# Antibody substitutions against a bulb-type lectin domain protein

The target was a bulb-type lectin domain-containing protein from Mucilaginibacter.

Target sequence: MRYTIDLNKITLANGYSIEFNYKIKKTLTVHDVVIIVIDPPYDVIYNYNVFAISLTGDFLWRIGEIGSYCWESDHCPYVEAIVNENHELVLFNWCDTAVIVNYQTGQVIRTYQTK

Starting antibody Fv, numbered sequentially along each chain: VH: QVQLQQSDAELVKPGASVKISCKASGYTFTGHSIHWVKQKPEQGLEWIGYIRPRDGTTKYNEKFKGKATLTADKSSSTAYMQLNSLTSEDSAVYFCKMPDLGYWGQGTTLTVSS VL: DIVMTQSQKFMSTSLGNRVSVTCKASQNIFKDLAWFQQKPGQSPKTLIYSASKRHSGVPDRFTGSGSGTDFTLTINNVQSEDLAEYFCQQQFLIPHTFGGGTKLEIK

Structure prediction before any mutation:
Amino acid sequence: MRYTIDLNKITLANGYSIEFNYKIKKTLTVHDVVIIVIDPPYDVIYNYNVFAISLTGDFLWRIGEIGSYCWESDHCPYVEAIVNENHELVLFNWCDTAVIVNYQTGQVIRTYQTK
Amino acid sequence: QVQLQQSDAELVKPGASVKISCKASGYTFTGHSIHWVKQKPEQGLEWIGYIRPRDGTTKYNEKFKGKATLTADKSSSTAYMQLNSLTSEDSAVYFCKMPDLGYWGQGTTLTVSS
Amino acid sequence: DIVMTQSQKFMSTSLGNRVSVTCKASQNIFKDLAWFQQKPGQSPKTLIYSASKRHSGVPDRFTGSGSGTDFTLTINNVQSEDLAEYFCQQQFLIPHTFGGGTKLEIK
């Protein structure tokens, strides 16, 4: 109803579409914000793979750096997005890090290790 | 070392078709998409589209739909671009490239002349 | 389609100088911008990816900067082998569009 997904492409209810470089792996709607996780190749460093758009297709934010970790040189793309029991947007990367993000701005609030 | 080796220059007549090859080596062919680019001297560079060799998925710049057809052969690690219904406007140098690792083929010059 | 503009078609400089090549996107492309060098008669070579990261084997006198819509390739201590045309390309959304190029001459 709000949007459809076809491989790299998301099409919104108003007919506007966006075609990413890689397959869309996960989407999650938080109020009026669509969170999009794309699926980069295993052997490419592409760790900033989460985007937020409005229901009309305006880009709101892209996930950024999460601190002093040396993960920029590692293969740590995000693989999951949820809303937790405290109503926070939580992103999980391939390197066992959970990232709590302001869903409206993309600002990293805090991080924690999941192992 | 990554290498993208393209087929030789082509001289063809208007209305014909041509198939340009791009043979990949030095990496896992099915792991990365092959993109194609057109270059004319005064008109710059134009992105044509890509093919994902793993499953044959293609995406095209709308300008080149119907003009270009992208295929790949996993067994020979070779990507192909076929250009149909050639006119003088198709005379250009065509490159394959692999943006994920930042490599370009050497280019294939196509001349369409009567 | 995202339009990429390189307002400087030609630039001229001397050995050892610093030059800056600019590129402007018609919309936010974050940092998904690459810079290429093309010498006469050759294929393009990747210099910079992700706006600021040098490709393997690229001398550190080449630096990329910028995000959003405004990007710069800076060449420090220009060498004679830097005679080339320089292109930007956005790699954010399909189709991946190119800037018009900037030709660098060395006196």

Every structure and outcome here is a computed prediction, with no measured affinity behind it.

## The light-chain loops and heavy-chain CDR-H2

The first mutant combined light-chain Phe30→Tyr and Phe92→Asn, and it ranked far worse than the starting design. Phe30 had rested against the target's Phe59, Trp61 and Arg62, and Phe92 against its Phe51 and Phe59. Both substitutions brought polar groups to a largely aromatic surface, which may explain why no reliable pose emerged, though either could have been responsible.

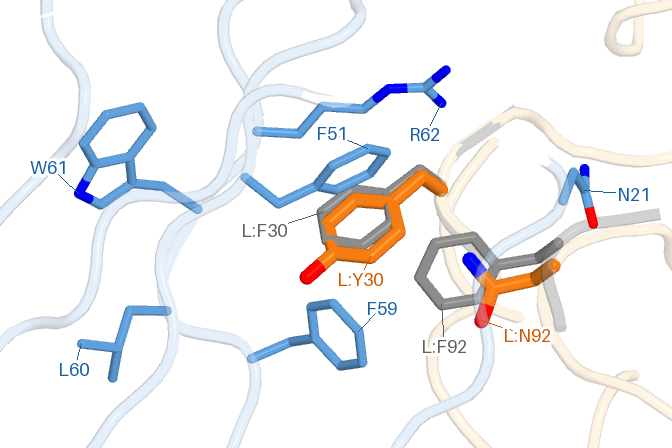
Light-chain Phe30→Tyr and Phe92→Asn, laid onto the earlier pose near target Phe51, Phe59, Trp61 and Arg62, with old side chains gray, new ones orange and target residues blue. In every panel, a dashed line is a polar contact in that particular model; only those that persist from model to model count as bonds in the text.

With heavy-chain Tyr50→Lys, the predicted effect was negative. Tyrosine had hydrogen-bonded to the target's Asn8. The lysine mutant's placement was uncertain, so what became of that bond was unclear.

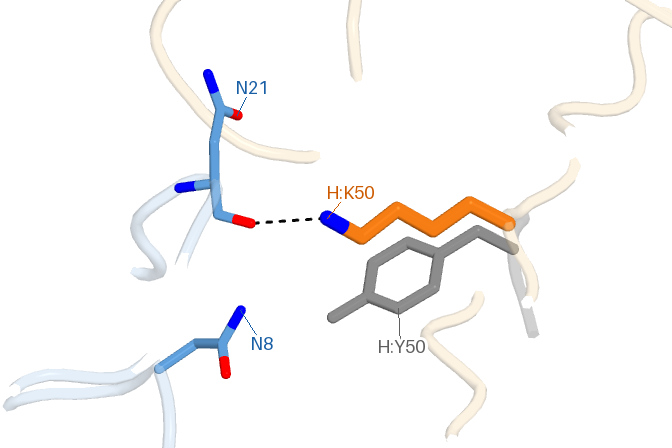
Heavy-chain Tyr50→Lys beside target Asn8 and Asn21.

Light-chain Phe30→Met ranked far worse. Methionine is hydrophobic but flexible, and the complex could no longer be modelled with confidence. Presumably the target's Phe59, Trp61 and Arg62 needed the flat face of a ring.

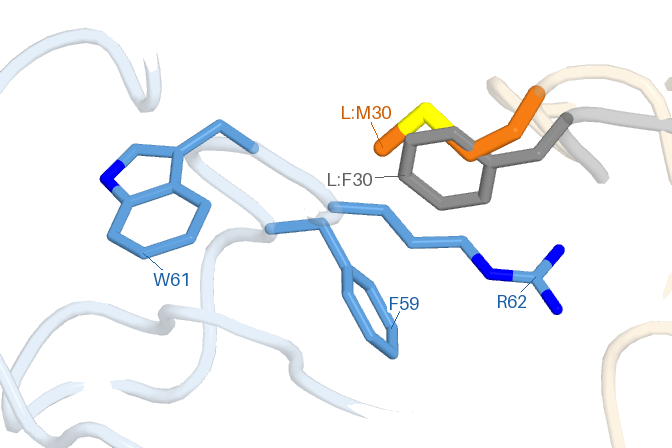
Light-chain Phe30→Met beside target Phe59, Trp61 and Arg62.

Light-chain Leu93→Phe also had a large negative predicted effect. Leucine had nestled against the target's Ile18, Phe20 and Phe59. The mutant gave no dependable pose, perhaps because a rigid ring was too bulky for that space.

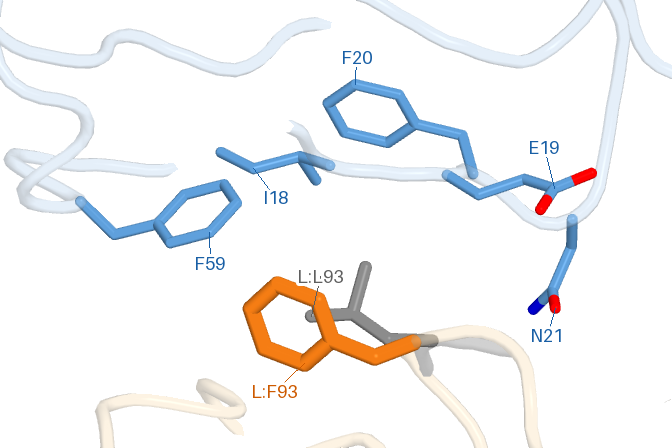
Light-chain Leu93→Phe among target Ile18, Phe20 and Phe59.

Heavy-chain Asp100→Ile, together with light-chain Ile94→Val, ranked far worse. Asp100, in CDR-H3, had hydrogen-bonded to the target's Tyr22, which an isoleucine side chain cannot do. Ile94 had lain against the target's Glu19, their backbones hydrogen-bonded. The pose became uncertain, and the two effects could not be separated.

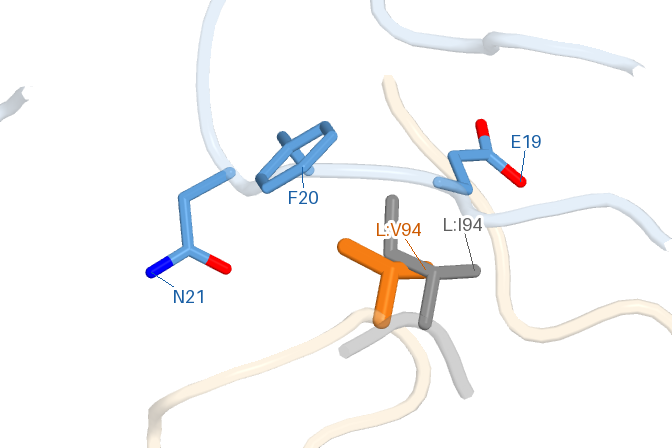
Light-chain Ile94→Val beside target Glu19, Phe20 and Asn21.

For heavy-chain Arg52→Lys, the predicted effect was negative. Arginine had held no consistent contact with the target, and lysine preserved its charge, yet no trustworthy pose resulted. The contacts did not explain this.

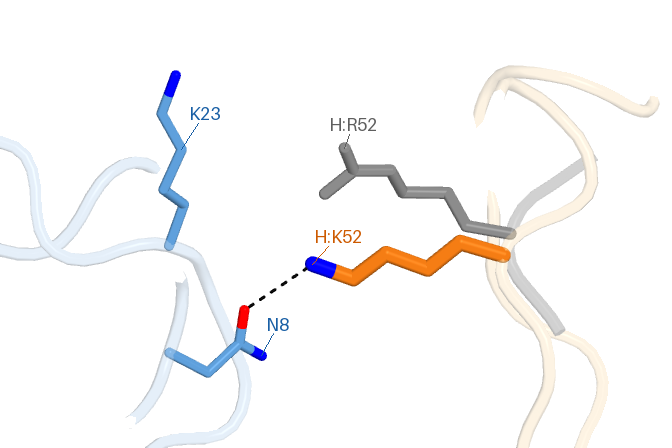
Heavy-chain Arg52→Lys near target Asn8 and Lys23.

Light-chain Phe92→Leu with Ile94→Val ranked worse. Leu92 kept the packing on the target's Phe51 and Phe59, and light-chain Phe30 now reached Phe51 too. The shorter Val94, however, only grazed the target's Glu19 and Asn21, and the backbone hydrogen bond to Glu19 was gone.

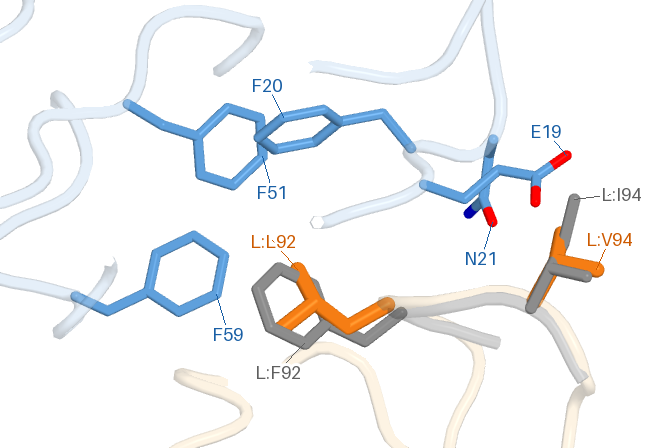
Light-chain Phe92→Leu and Ile94→Val with target Glu19, Asn21, Phe51 and Phe59.

Heavy-chain Tyr50→Arg left the ranking about level. Arg50 merely brushed the target's Asn8 and Glu19, but heavy-chain Arg52 picked up a hydrogen bond to Asn8. That replacement may have offset the lost tyrosine bond.

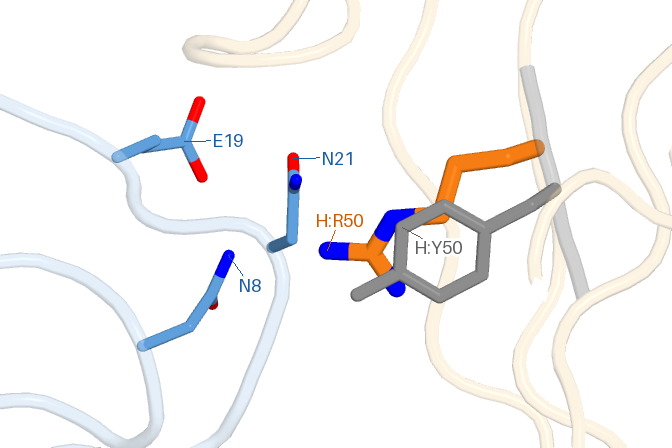
Heavy-chain Tyr50→Arg near target Asn8, Glu19 and Asn21.

## The target's aromatic patch and its rim

Light-chain Phe92→Leu on its own ranked far better and became the incumbent. Leucine still packed against the target's Phe51 and Phe59, while light-chain Phe30 added Phe51 and heavy-chain Lys59 settled against the target's Asn8. The smaller side chain probably let its neighbours seat more closely. Since the same substitution had ranked worse alongside Val94, the comparison also exposed the cost of shortening light-chain Ile94.

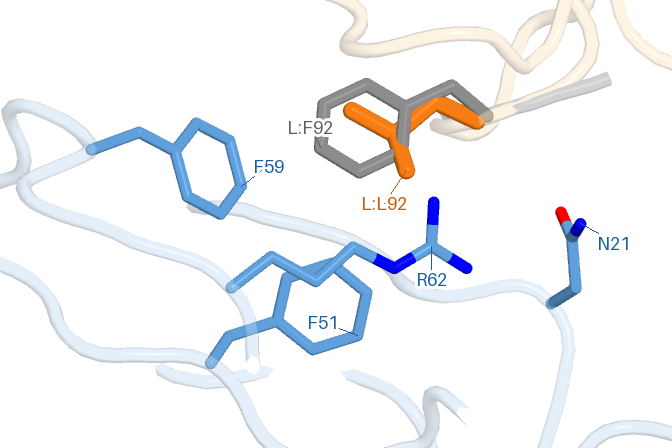
Light-chain Phe92→Leu against target Phe51 and Phe59.

Heavy-chain Arg52→Leu and light-chain Asp32→Glu had a positive predicted effect, and both were carried forward. Leu52 packed against the target's Pro41, which arginine had scarcely reached. Glu32 kept the salt bridge to the target's Arg62 and, being one methylene longer, also lay against that side chain. Either added contact could have supplied the gain.

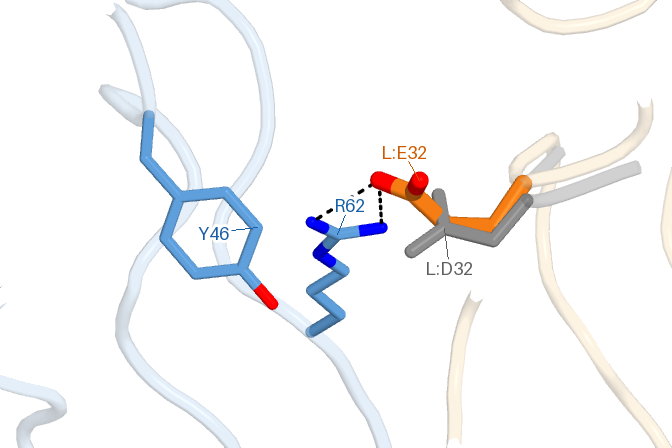
Light-chain Asp32→Glu beside target Tyr46 and Arg62.

Light-chain Leu92→Ile ranked far worse than this new incumbent. Isoleucine held on to the target's Phe51 but lost Phe59. The two side chains are isomers, so shape was the likely cause: isoleucine branches closer to the backbone and apparently could not meet both rings.

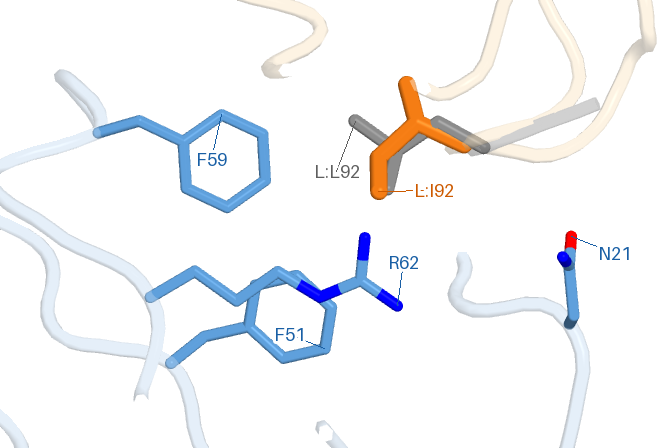
Light-chain Leu92→Ile near target Phe51 and Phe59.

The predicted effect of light-chain Phe30→Leu was strongly negative. Phenylalanine had by then spanned the target's Phe51, Phe59, Trp61 and Arg62, whereas the leucine mutant could not be placed reliably. As with methionine, hydrophobicity without a ring seemed insufficient here.

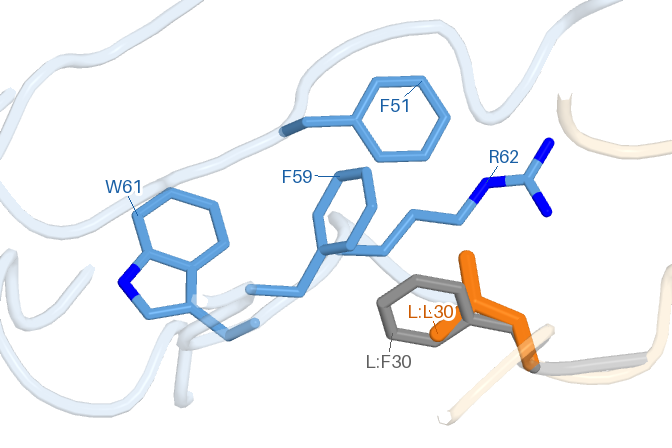
Light-chain Phe30→Leu, laid onto the earlier pose beside target Phe51, Phe59, Trp61 and Arg62.

Light-chain Leu92→Tyr with Ile94→Asn ranked far worse. A large ring with a polar tip replaced the leucine on the target's Phe51 and Phe59, and an amide replaced the hydrocarbon along its Glu19. No convincing pose remained, and either crowding or lost packing might have been the reason.

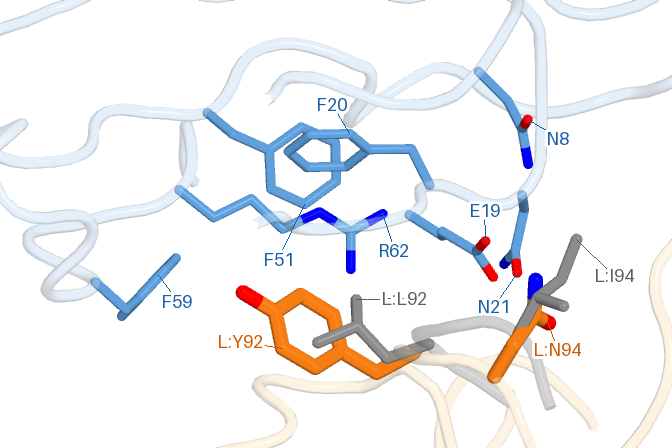
Light-chain Leu92→Tyr and Ile94→Asn near target Glu19, Phe20, Phe51 and Phe59.

## Around the target's Asn21

Light-chain His96→Leu ranked better and became the incumbent. Histidine had hydrogen-bonded to the target's Asn21, and leucine packed against it instead. Light-chain Gln91 also lost its backbone hydrogen bond to Asn21. Elsewhere, heavy-chain Thr57 met the target's Lys23, heavy-chain Asp100 regained a hydrogen bond to its Tyr22, and light-chain Glu32 formed one to its Tyr46. Giving up local polar contacts may have allowed a better fit across the interface.

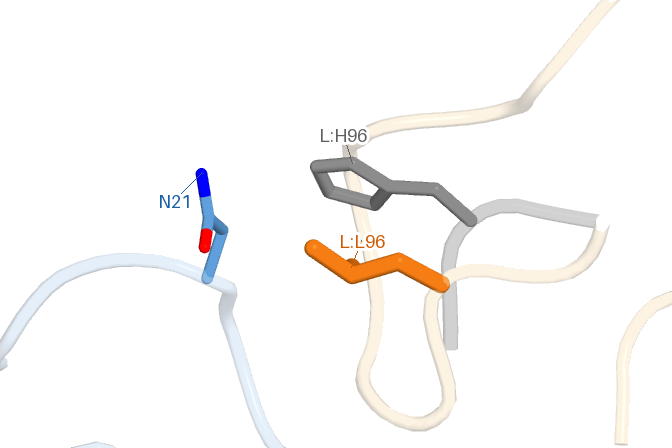
Light-chain His96→Leu beside target Asn21.

Light-chain Glu32→Asp with Gln91→Thr ranked about the same, so the incumbent stayed. Asp32 retained the salt bridge to the target's Arg62 and both the hydrogen bond and packing with its Tyr46, but no longer packed on Arg62. Thr91 made a backbone hydrogen bond to the target's Asn21, which Gln91 had only skimmed. The changes may have cancelled, or each may have mattered little.

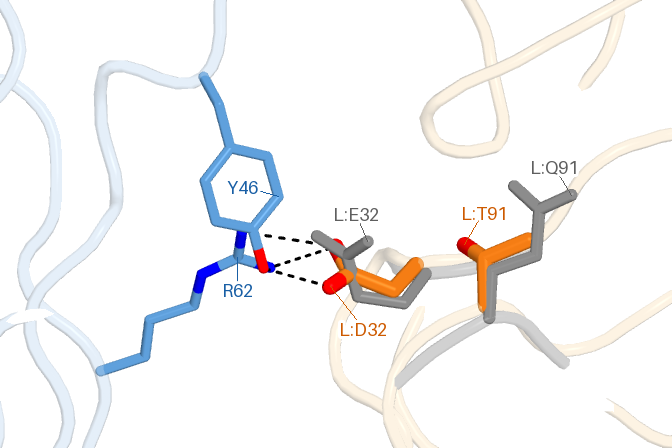
Light-chain Glu32→Asp and Gln91→Thr, with target Tyr46 and Arg62.

Heavy-chain His35→Glu had a negative predicted effect. Histidine had been in marginal contact with the target's Asn21, and glutamate found no lasting partner on the target, although light-chain Gln91 recovered its backbone bond to Asn21. An unpaired charge near the interface may have been costly to shield from water.

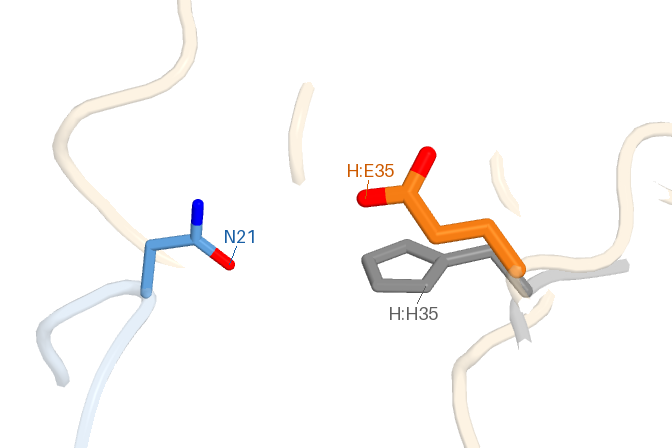
Heavy-chain His35→Glu near target Asn21.

Heavy-chain Tyr50→His with light-chain Leu92→Met ranked far worse. In the incumbent, Tyr50 had hydrogen-bonded to the target's Asn8 and to the backbone of its Asn21; the shorter histidine hardly reached either. Met92 preserved leucine's backbone bond to Asn21 and its packing on the target's Phe51 and Phe59, but lost Phe20. Light-chain Ile94 slipped off the target's Phe20 and Asn21, and heavy-chain Thr57 off its Lys23, while heavy-chain Lys59 gained packing on its Glu19. The losses were widespread and could not be assigned to one substitution.

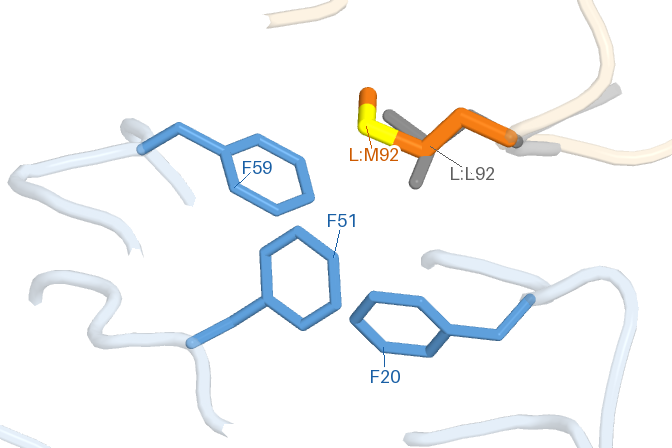
Light-chain Leu92→Met beside target Phe20, Phe51 and Phe59.

## The interface as a whole

The best design carried heavy-chain Arg52→Leu and light-chain Asp32→Glu, Phe92→Leu and His96→Leu. It ranked far better than the start, and its interface was predicted with confidence.

Final sequence: VH: QVQLQQSDAELVKPGASVKISCKASGYTFTGHSIHWVKQKPEQGLEWIGYILPRDGTTKYNEKFKGKATLTADKSSSTAYMQLNSLTSEDSAVYFCKMPDLGYWGQGTTLTVSS VL: DIVMTQSQKFMSTSLGNRVSVTCKASQNIFKELAWFQQKPGQSPKTLIYSASKRHSGVPDRFTGSGSGTDFTLTINNVQSEDLAEYFCQQQLLIPLTFGGGTKLEIK

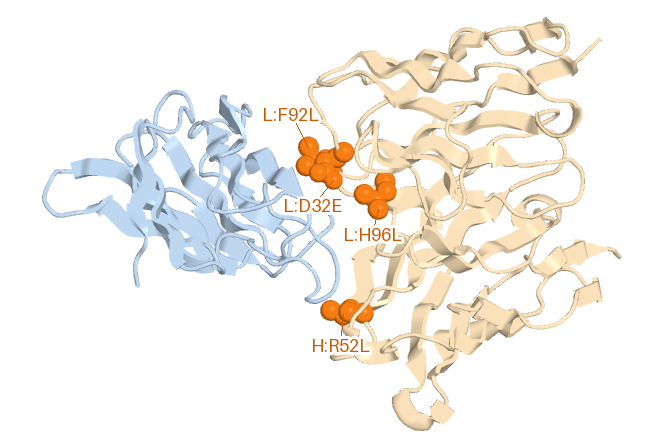
The whole final complex, with the target pale blue, the antibody pale orange and side chains that differ from the start as orange spheres.

The predictions favored closely fitted light-chain hydrophobic residues over the target's Ile18, Phe20, Phe51, Phe59 and Trp61: phenylalanine at 30 and leucines at 92 and 93. Beside them, light-chain Ile94 suited the target's Glu19, with a backbone hydrogen bond between the two, and Leu96 suited its Asn21.

Around this core, the favored design paired light-chain Glu32 with the target's Arg62 and Tyr46, a role aspartate could also fill, and light-chain Lys53 with its Glu72. Heavy-chain Tyr50 hydrogen-bonded to the target's Asn8 and Asn21, though arginine was tolerated there earlier, and heavy-chain Asp100 bonded to its Tyr22. Heavy-chain His32, Asp55, Thr57 and Lys59, never varied, supplied polar partners for the target's Asp43, Lys23 and Glu19. Heavy-chain Leu52 was accepted, but its benefit was never isolated and its contact with the target's Pro41 did not persist.

On the light chain, the predictions argued against removing the ring at 30, using isoleucine or a ring at 92, enlarging 93 to phenylalanine, or shortening 94. On the heavy chain, they disfavored lysine at 50 or 52 and glutamate at 35. Above all, they favored matching side-chain shape to the aromatic patch, where even exchanging leucine for its isomer carried a large predicted cost.